Client: The target is alkylmercury lyase from Frankiaceae, possibly a single domain of it.
Target sequence: MRLTILHVPGCPHVTTLQERLGRLVGAGDVVTVRVVDSEDLAAEVGMSGSPTLLVDGVDPFAGPGRSASLSCRLYRDETGRLVGIPSPAQLRAALDLPAGPQRPPAVGDQDPA
Starting nanobody, numbered sequentially along the chain: QVQLQESGGGLEQPGGSLRLSCATSGVTDYIRNIGWYRQAPGKQRELVATFLLGGARLYADFVEGRFTISRDNAKNTVYLQMNGLRPEDTAVYYCHAKIVYVSLGRTYDYWGQGTQVTVSS

Predicted complex (target, then binder):
Amino acid sequence: MRLTILHVPGCPHVTTLQERLGRLVGAGDVVTVRVVDSEDLAAEVGMSGSPTLLVDGVDPFAGPGRSASLSCRLYRDETGRLVGIPSPAQLRAALDLPAGPQRPPAVGDQDPA
Amino acid sequence: QVQLQESGGGLEQPGGSLRLSCATSGVTDYIRNIGWYRQAPGKQRELVATFLLGGARLYADFVEGRFTISRDNAKNTVYLQMNGLRPEDTAVYYCHAKIVYVSLGRTYDYWGQGTQVTVSS
């Protein structure tokens, strides 16, 4: 898969999103991180609030009426709460991954060559 | 004591290539991230490329496919292959590792001393 993280400068959620994705994606996957600092660029690249995740160029959390924005993006989690980043379960679903145990990573055990 | 030692920097012409190496030692727990940052004069240090926990490669947008991060776990070494070099790539390149110590419940960032890459016009 090719993933793109779109975010405004100083977005506090980018590190957590990267860490969640790192637990879900593997050596066959590439992530690109892009800073978006204008409304024109947000419209051009499809950032609908910060952060936006694109999976193979498609926003898996897009909904009707959503438009390009530099604002903070809100996601609705499994309990109905508004949060700044999709939950691990929501990311699994967006990446079309099976539900499974998340084991703790170990040095060299989890990092492919 | 974690040590990161960069090598492979130097002077290159626009369009040229360099391969940076980062030898790691002293890692007794797991690496969450390992990769490369750079800092040009008068600028903030910025991410270039890193491995995520699951082995996915993450790149900054400005890389534009010109750089490739790779690793050789048998040699405890991470590489940055830099092709299509531009004057804008002139910076000190730092190896970076984020290491998690599970027994302490703590995460630490480690940095190498840096290697200079200079791309002349």
No binding has been measured here; every structure and every outcome is computed. First trial: determine whether the V27->A, D29->E, Y30->F variant, all in CDR1, retains, exceeds or falls short of the predicted binding of the starting design.

Consultant: It is predicted to fall far short, so the starting design remains the best design so far. Before the change, Y30 rests against the target's P105, A106 and V107, while V27 and D29 have no steady contact. Afterwards the modelled pose shifts: F30 sits against target Q110, D111 and P112, E29 only grazes V107 and G108, and R32 trades its salt bridge with target E19 for one with D109. Losing tyrosine's hydroxyl may matter, but with three mutations together, none can be singled out.

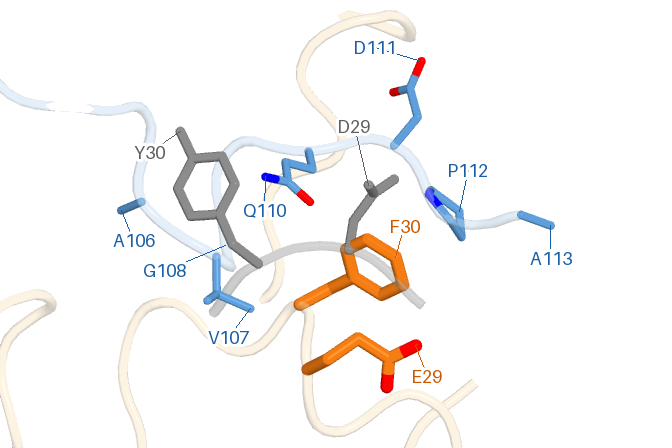
Close-up of Y30->F and D29->E near target residues V107, G108, Q110, D111 and P112, with the old side chains in gray, the new ones in orange and the target's residues in blue. Dashes in these pictures mark polar contacts in a single prediction; a bond that most other predictions lack is treated as absent in the text.

Client: What's the verdict on Y30->W in CDR1 together with G54->R and G55->S in CDR2?

Consultant: Unfavorable, with much weaker binding predicted; the best design so far is unchanged. In that design, Y30 touches P105, A106 and V107, the backbone of G54 hydrogen-bonds with the backbone of target G22, and G55 lightly meets G26 and A27. With the three mutations, the model no longer settles on a reliable way of docking, so there are no new contacts to read. One possible reason is bulk: all three replacements are larger than what they replace. The trial can't say which one matters.

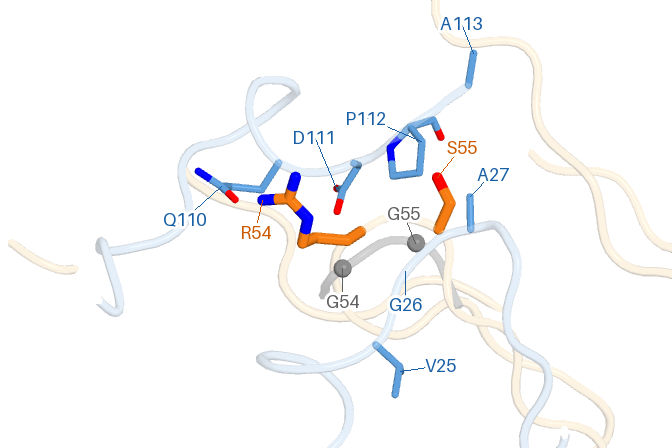
Close-up of G54->R and G55->S, laid onto the earlier design's pose, near target residues V25, G26, A27 and D111.

Client: Can I order D29->G, G54->Q and L58->E without worrying about losing binding?

Consultant: No, binding is expected to drop heavily, and the best design so far stays put. D29 in CDR1 has no steady contact to lose. In CDR2, G54 supplies the backbone bond with G22, and L58 nestles against the target's Q18, V31 and V33. The variant's docking can't be predicted with confidence. A likely contributor is E58, which would bring a negative charge to a spot lined by two valines, though the trial doesn't separate it from the other two mutations.

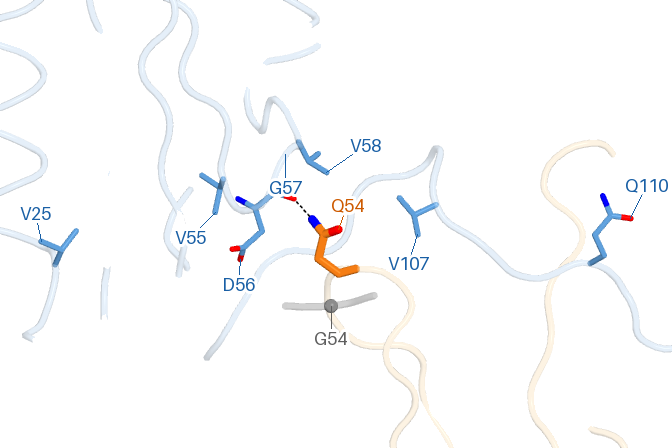
Close-up of G54->Q with target residues V25, D56, V107 and Q110 among those drawn.

Client: Determine whether the Y59->R variant, a single CDR2 mutation, retains, exceeds or falls short of the best design so far.

Consultant: It falls short in the prediction, plainly though not drastically, and isn't carried forward. Y59 leans on target V30, and its backbone hydrogen-bonds with the backbones of V31 and V33. R59 keeps all of that and adds contact and a hydrogen bond with T32, yet it also comes near the target's R2. Two positive charges close together probably repel, which may offset the gains. The pose also shifts, and R32 no longer rests against E19.

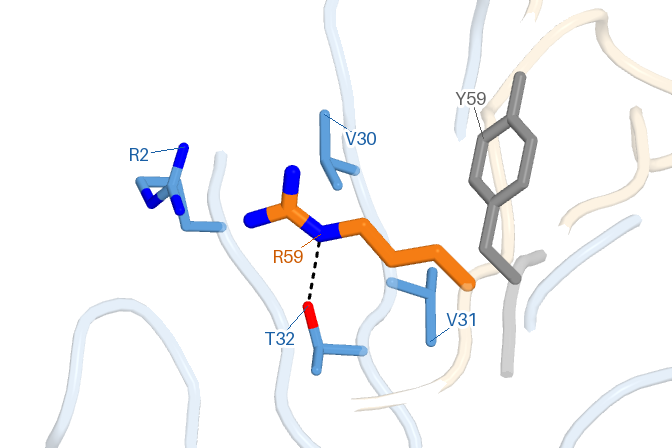
Close-up of Y59->R near target residues R2, V30, V31 and T32.

Client: What's the verdict on Y30->L in CDR1, on its own?

Consultant: Unfavorable, with weaker binding predicted, so Y30 stays for now. The tyrosine's contacts with P105, A106 and V107 disappear, and L30 finds no steady partner. Elsewhere, R32 lets go of target E19, and the binder's K98 takes over the salt bridge there. Leucine is smaller than tyrosine and has no aromatic ring, which may be why it fails to hold this patch.

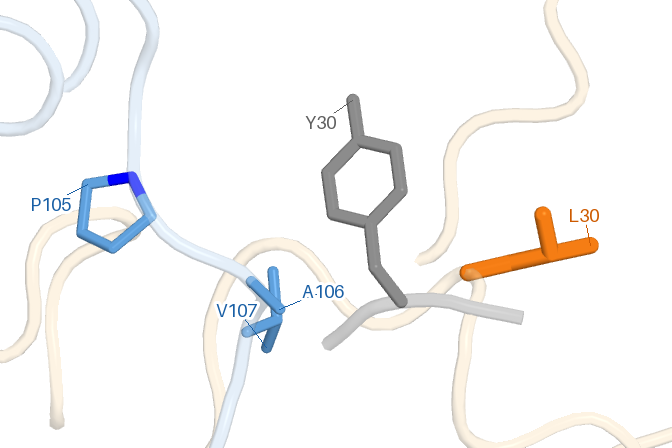
Close-up of Y30->L near target residues P105, A106 and V107.

Client: Can I order L52->F, in CDR2, without worrying about losing binding?

Consultant: No, a large loss is predicted, and the best design so far keeps its leucine. L52 sits against the target's G22. With phenylalanine there, the model finds no dependable docked arrangement. Both side chains are hydrophobic, so polarity is not the issue; the likelier inference is that the larger aromatic ring is too bulky for this spot.

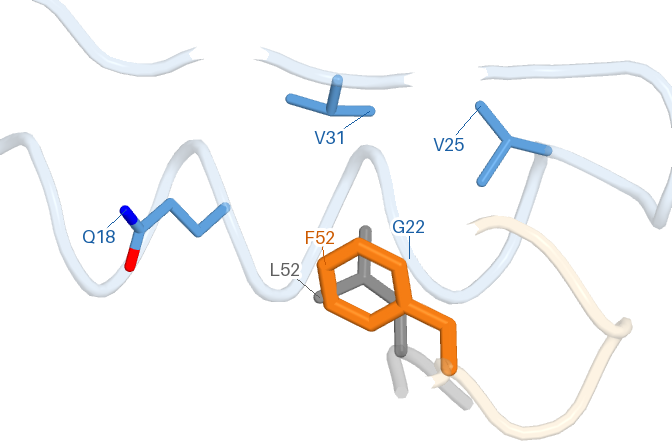
Close-up of L52->F near target residues Q18, G22, V25 and V31.

Client: Determine whether the L58->R variant, again a lone CDR2 mutation, retains, exceeds or falls short of the best design so far.

Consultant: It falls far short by prediction, and L58 is retained. The leucine lies against Q18, V31 and V33 of the target. Once it becomes arginine, confidence in the docked complex is lost. This mutation stands alone, so the predicted drop belongs to it. A positive charge is probably a poor match for the two valines that leucine covers.

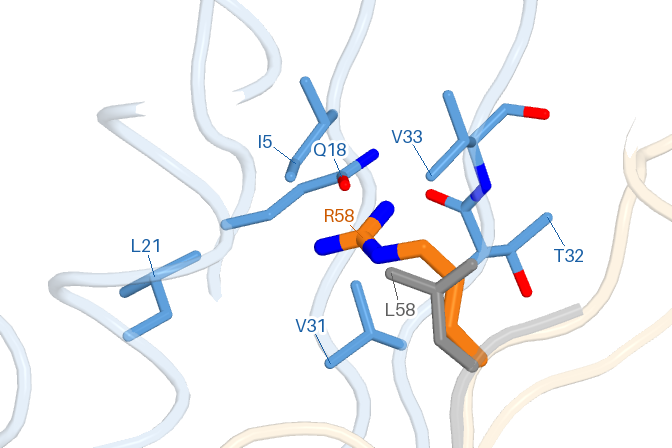
Close-up of L58->R, laid onto the earlier design's pose, near target residues Q18, V31, T32 and V33.

Client: What's the verdict on Y30->I and N33->F in CDR1 with S103->R in CDR3?

Consultant: Favorable: binding is predicted to improve, and this variant becomes the best design so far. I30 gives up tyrosine's contacts with P105, A106 and V107. N33 had no steady contact, but F33 now lies against the target's Q18 and E19. Position 103 has no steady contact before or after. The new aromatic contact at 33 may outweigh what is lost at 30, but the three mutations arrive together, so that remains an inference.

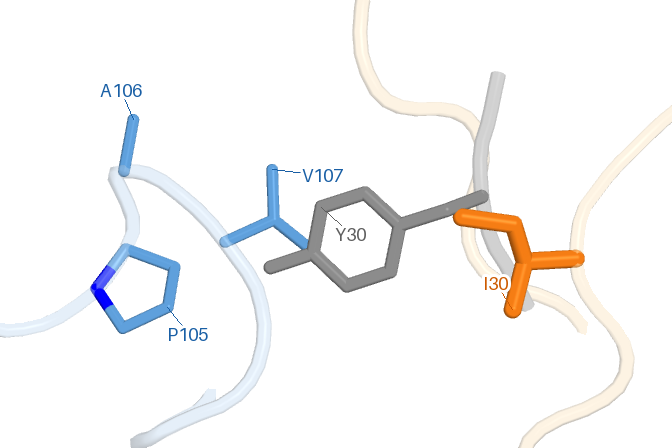
Close-up of Y30->I near target residues P105, A106 and V107.

Client: Can I order R32->Q and F33->S in CDR1, plus L58->I in CDR2, without worrying about losing binding?

Consultant: No, binding is predicted to weaken, and all three residues stay as they were. Q32 still rests against target E19 but can't form R32's salt bridge with it. S33 loses the contacts F33 made with Q18 and E19. I58 keeps the leucine's neighbors, Q18, V31 and V33, and the side chain of R57 gains a hydrogen bond to the backbone of A27. Serine is small and polar, so it may be a poor stand-in for phenylalanine, but the trial doesn't isolate it.

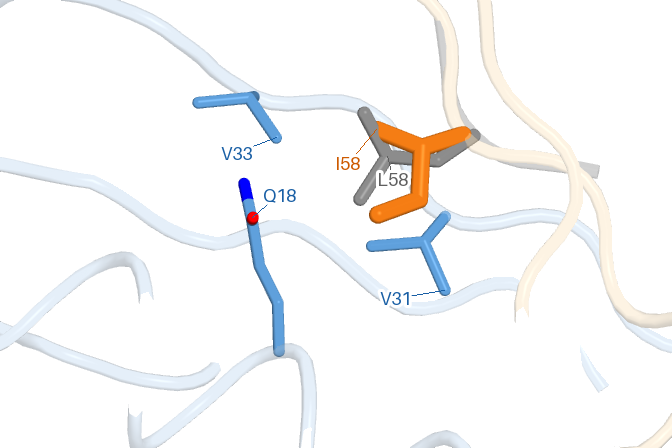
Close-up of L58->I near target residues Q18, V31 and V33.

Client: Determine whether the L52->Q, L53->V, L58->K variant, all in CDR2, retains, exceeds or falls short of the best design so far.

Consultant: It is predicted to fall far short, and the three leucines remain. They cover neighboring parts of the target: L52 meets G22, L53 meets R23, and L58 meets Q18, V31 and V33. The variant has no trustworthy docked pose. Swapping two hydrophobic side chains for polar or charged ones plausibly weakens this greasy contact, though the share of each mutation is unknown.

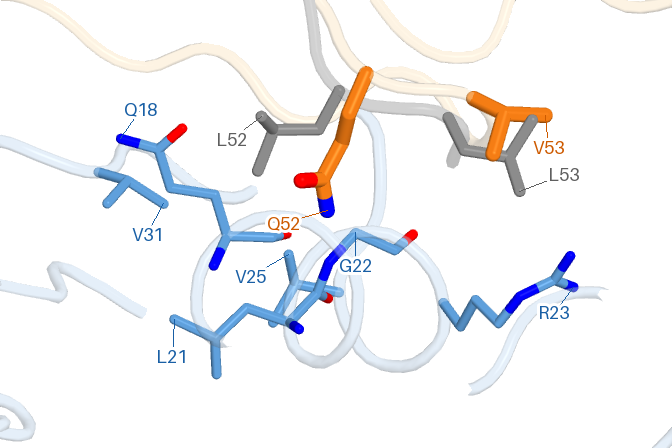
Close-up of L53->V and L52->Q, laid onto the earlier design's pose, near target residues Q18, G22, R23 and V25.

Client: What's the verdict on V102->P, in CDR3?

Consultant: Favorable, with better binding predicted; P102 joins the best design so far. Neither valine nor proline has a steady contact with the target here, so the contacts don't explain the gain. Proline is known for its rigidity, and a stiffer CDR3 is one possible reason, but nothing in the modelled interface confirms it.

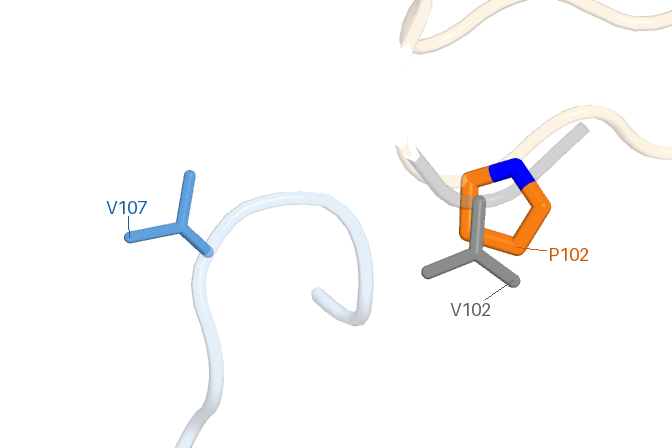
Close-up of V102->P with target residue V107.

Client: Can I order F33->L in CDR1 with L58->I and Y59->R in CDR2 without worrying about losing binding?

Consultant: No, a large drop is expected, and the best design so far doesn't change. It has F33 against Q18 and E19, L58 against Q18, V31 and V33, and Y59 against V30, with backbone bonds to V31 and V33. The combined variant yields no reliable docking. The charge of R59 may contribute, since that mutation alone is already predicted to weaken the starting design, but the other two can't be cleared.

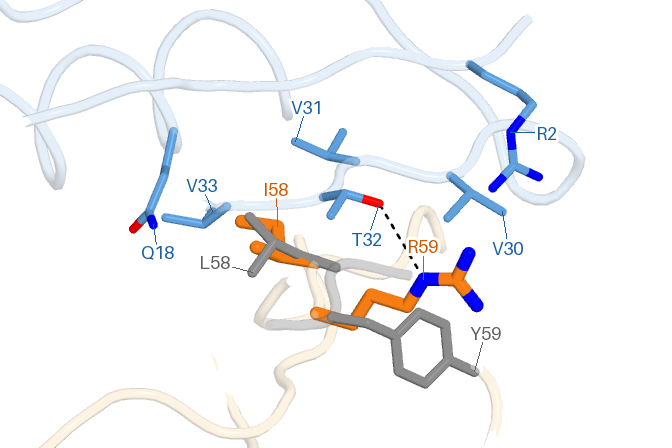
Close-up of Y59->R and L58->I near target residues Q18, V30, V31, T32 and V33.

Client: Determine whether the G55->R, L58->F, Y59->V variant, entirely within CDR2, retains, exceeds or falls short of the best design so far.

Consultant: It falls far short in the prediction, so none of the three is kept. G55 only skims the target's G26 and A27, while L58 and Y59 cover the strand residues V30, V31 and V33. After the change, the model can't place the binder with confidence. Altered side-chain size is a plausible cause, as R55 and F58 are larger than the originals and V59 is smaller, but the trial doesn't apportion the loss.

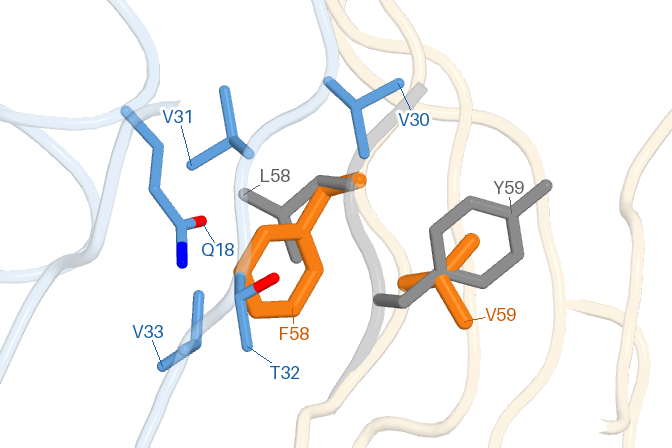
Close-up of L58->F and Y59->V, laid onto the earlier design's pose, near target residues V30, V31, T32 and V33.

Client: What's the verdict on Y59->R by itself, now in the improved design?

Consultant: Unfavorable again, with weaker binding predicted, and Y59 stays. The backbone bonds with V31 and V33 survive, but the side chain's contact with target V30 is gone. D61 picks up a contact with T32, which evidently doesn't compensate in the prediction. Here R2 isn't flagged as a close neighbor, so repulsion can't be the whole story. A charged arginine may simply suit V30 less well than an aromatic tyrosine does.

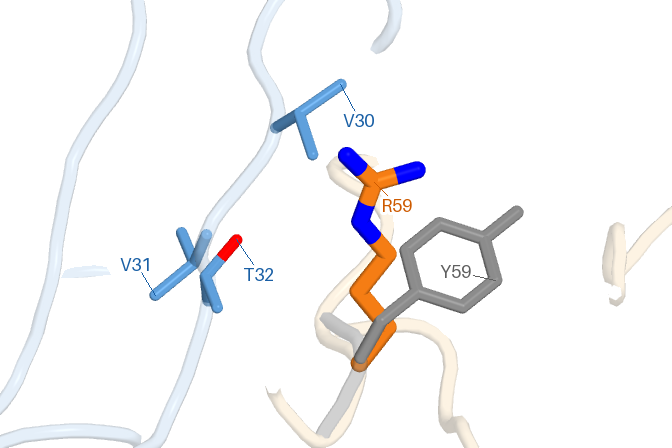
Close-up of Y59->R near target residues V30, V31 and T32.

Client: Can I order G55->D, in CDR2, without worrying about losing binding?

Consultant: No, binding is predicted to weaken, and the glycine is kept. G55 lightly meets G26 and A27. D55 makes a firmer contact with A27, yet the outcome is worse, so more contact isn't automatically better. Setting a negative charge against a nonpolar alanine is a likely reason.

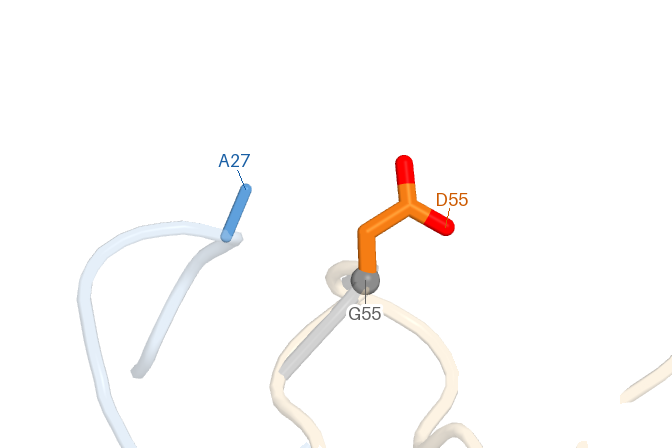
Close-up of G55->D near target residue A27.

Client: Determine whether the R32->N variant, a single CDR1 mutation, retains, exceeds or falls short of the best design so far.

Consultant: It exceeds it in the prediction, and N32 is carried forward. R32 forms a salt bridge with the target's E19 but also sits close to R23, another positive charge. N32 only brushes E19 and R23. So the variant surrenders an attraction and still comes out ahead, perhaps because it also removes the repulsion from R23.

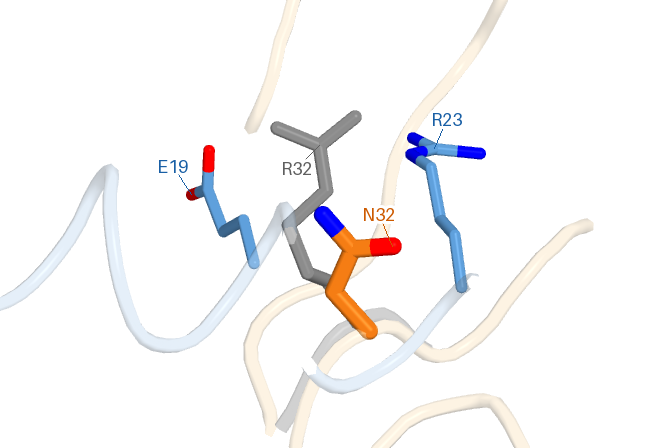
Close-up of R32->N near target residues E19 and R23.

Client: What's the verdict on F33->L, in CDR1, tested alone?

Consultant: Unfavorable: weaker binding is predicted, and F33 remains in the best design so far. The phenylalanine now rests against T15, Q18 and E19 on the target's helix. L33 merely skims T15 and Q18 and loses E19. Leucine is hydrophobic too, but it is smaller and not aromatic, which probably explains the thinner contact.

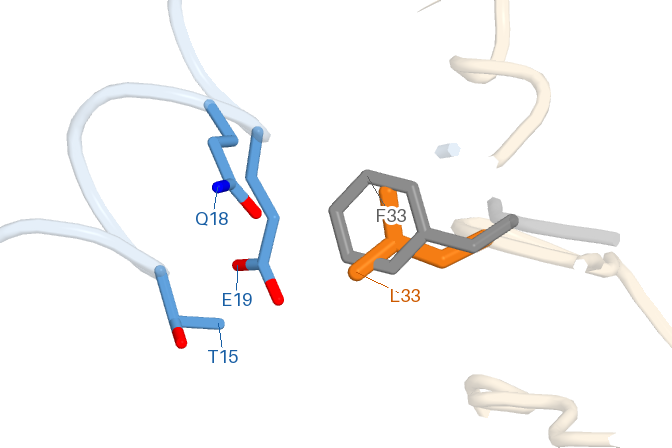
Close-up of F33->L near target residues T15, Q18 and E19.

Client: Can I order N32->L in CDR1 with L52->F and L58->I in CDR2 without worrying about losing binding?

Consultant: No, binding is predicted to drop sharply, and the best design so far stands. L32 rests on E19, and F52 touches R23 as well as G22, but I58 keeps only V31, losing Q18 and V33. The backbone of G54 switches its bond from G22 to A27, and R57's backbone loses its bond with D29. Placing hydrophobic leucine against charged E19 may be unhelpful, but no single mutation can be blamed.

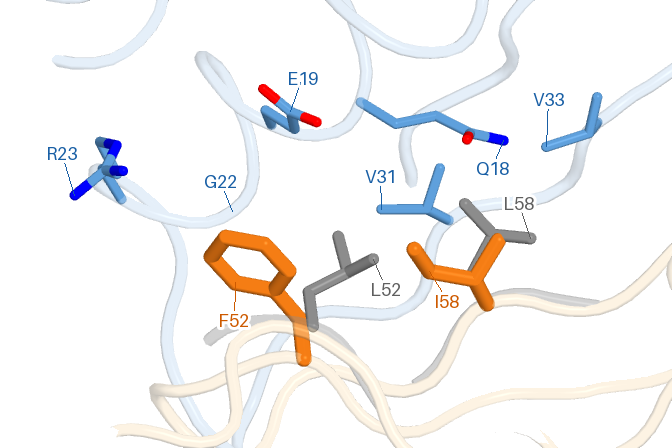
Close-up of L52->F and L58->I near target residues Q18, G22, R23, V31 and V33.

Client: Which design comes out on top overall?

Consultant: The one carrying Y30->I, R32->N, N33->F, V102->P and S103->R. It is predicted to bind far better than the starting design, through a confidently modelled interface.
Final sequence: QVQLQESGGGLEQPGGSLRLSCATSGVTDIINFIGWYRQAPGKQRELVATFLLGGARLYADFVEGRFTISRDNAKNTVYLQMNGLRPEDTAVYYCHAKIVYPRLGRTYDYWGQGTQVTVSS

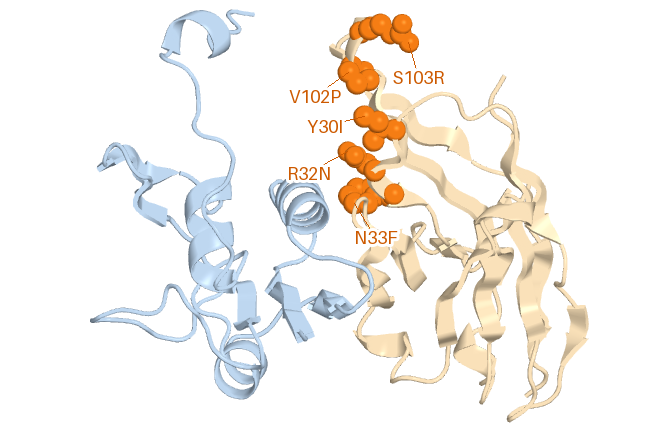
The whole final complex, with the target in pale blue, the binder in pale orange and the side chains that differ from the start shown as orange spheres.

Client: So what does this target want from a binder?

Consultant: The predictions favor a CDR2 that lies along the target's strand from D29 to R34 and reaches the helix at Q18 and G22. Position 58 wants leucine: arginine alone is predicted to be very damaging, and every combination that replaces L58 loses, even with isoleucine. Position 52 also favors leucine, as phenylalanine alone costs a great deal. Position 59 favors tyrosine against V30; arginine alone loses in both designs where it is tried. L53 meets R23, but its only replacement comes in a group, so its own value is uncertain.

Glycine looks best at 55, where aspartate alone is unfavorable. G54 is probably worth keeping for its backbone bond with G22, though it is never tested alone. D61, never varied, pairs its negative charge with the target's R34 and is sensibly left in place.

In CDR1, position 33 favors a large aromatic side chain against T15, Q18 and E19, since leucine alone is weaker. Position 32 favors small, uncharged asparagine near E19 and R23; glutamine and leucine there appear only in losing groups. Position 30 is less clear: leucine alone hurts the starting design, yet isoleucine belongs to a winning group. In CDR3, proline at 102 is favored without a visible contact to explain it, and the effect of R103 is unresolved.

What to avoid, on these predictions, is charge against the valines of the strand, extra bulk at 52, and judging a mutation by its number of contacts alone.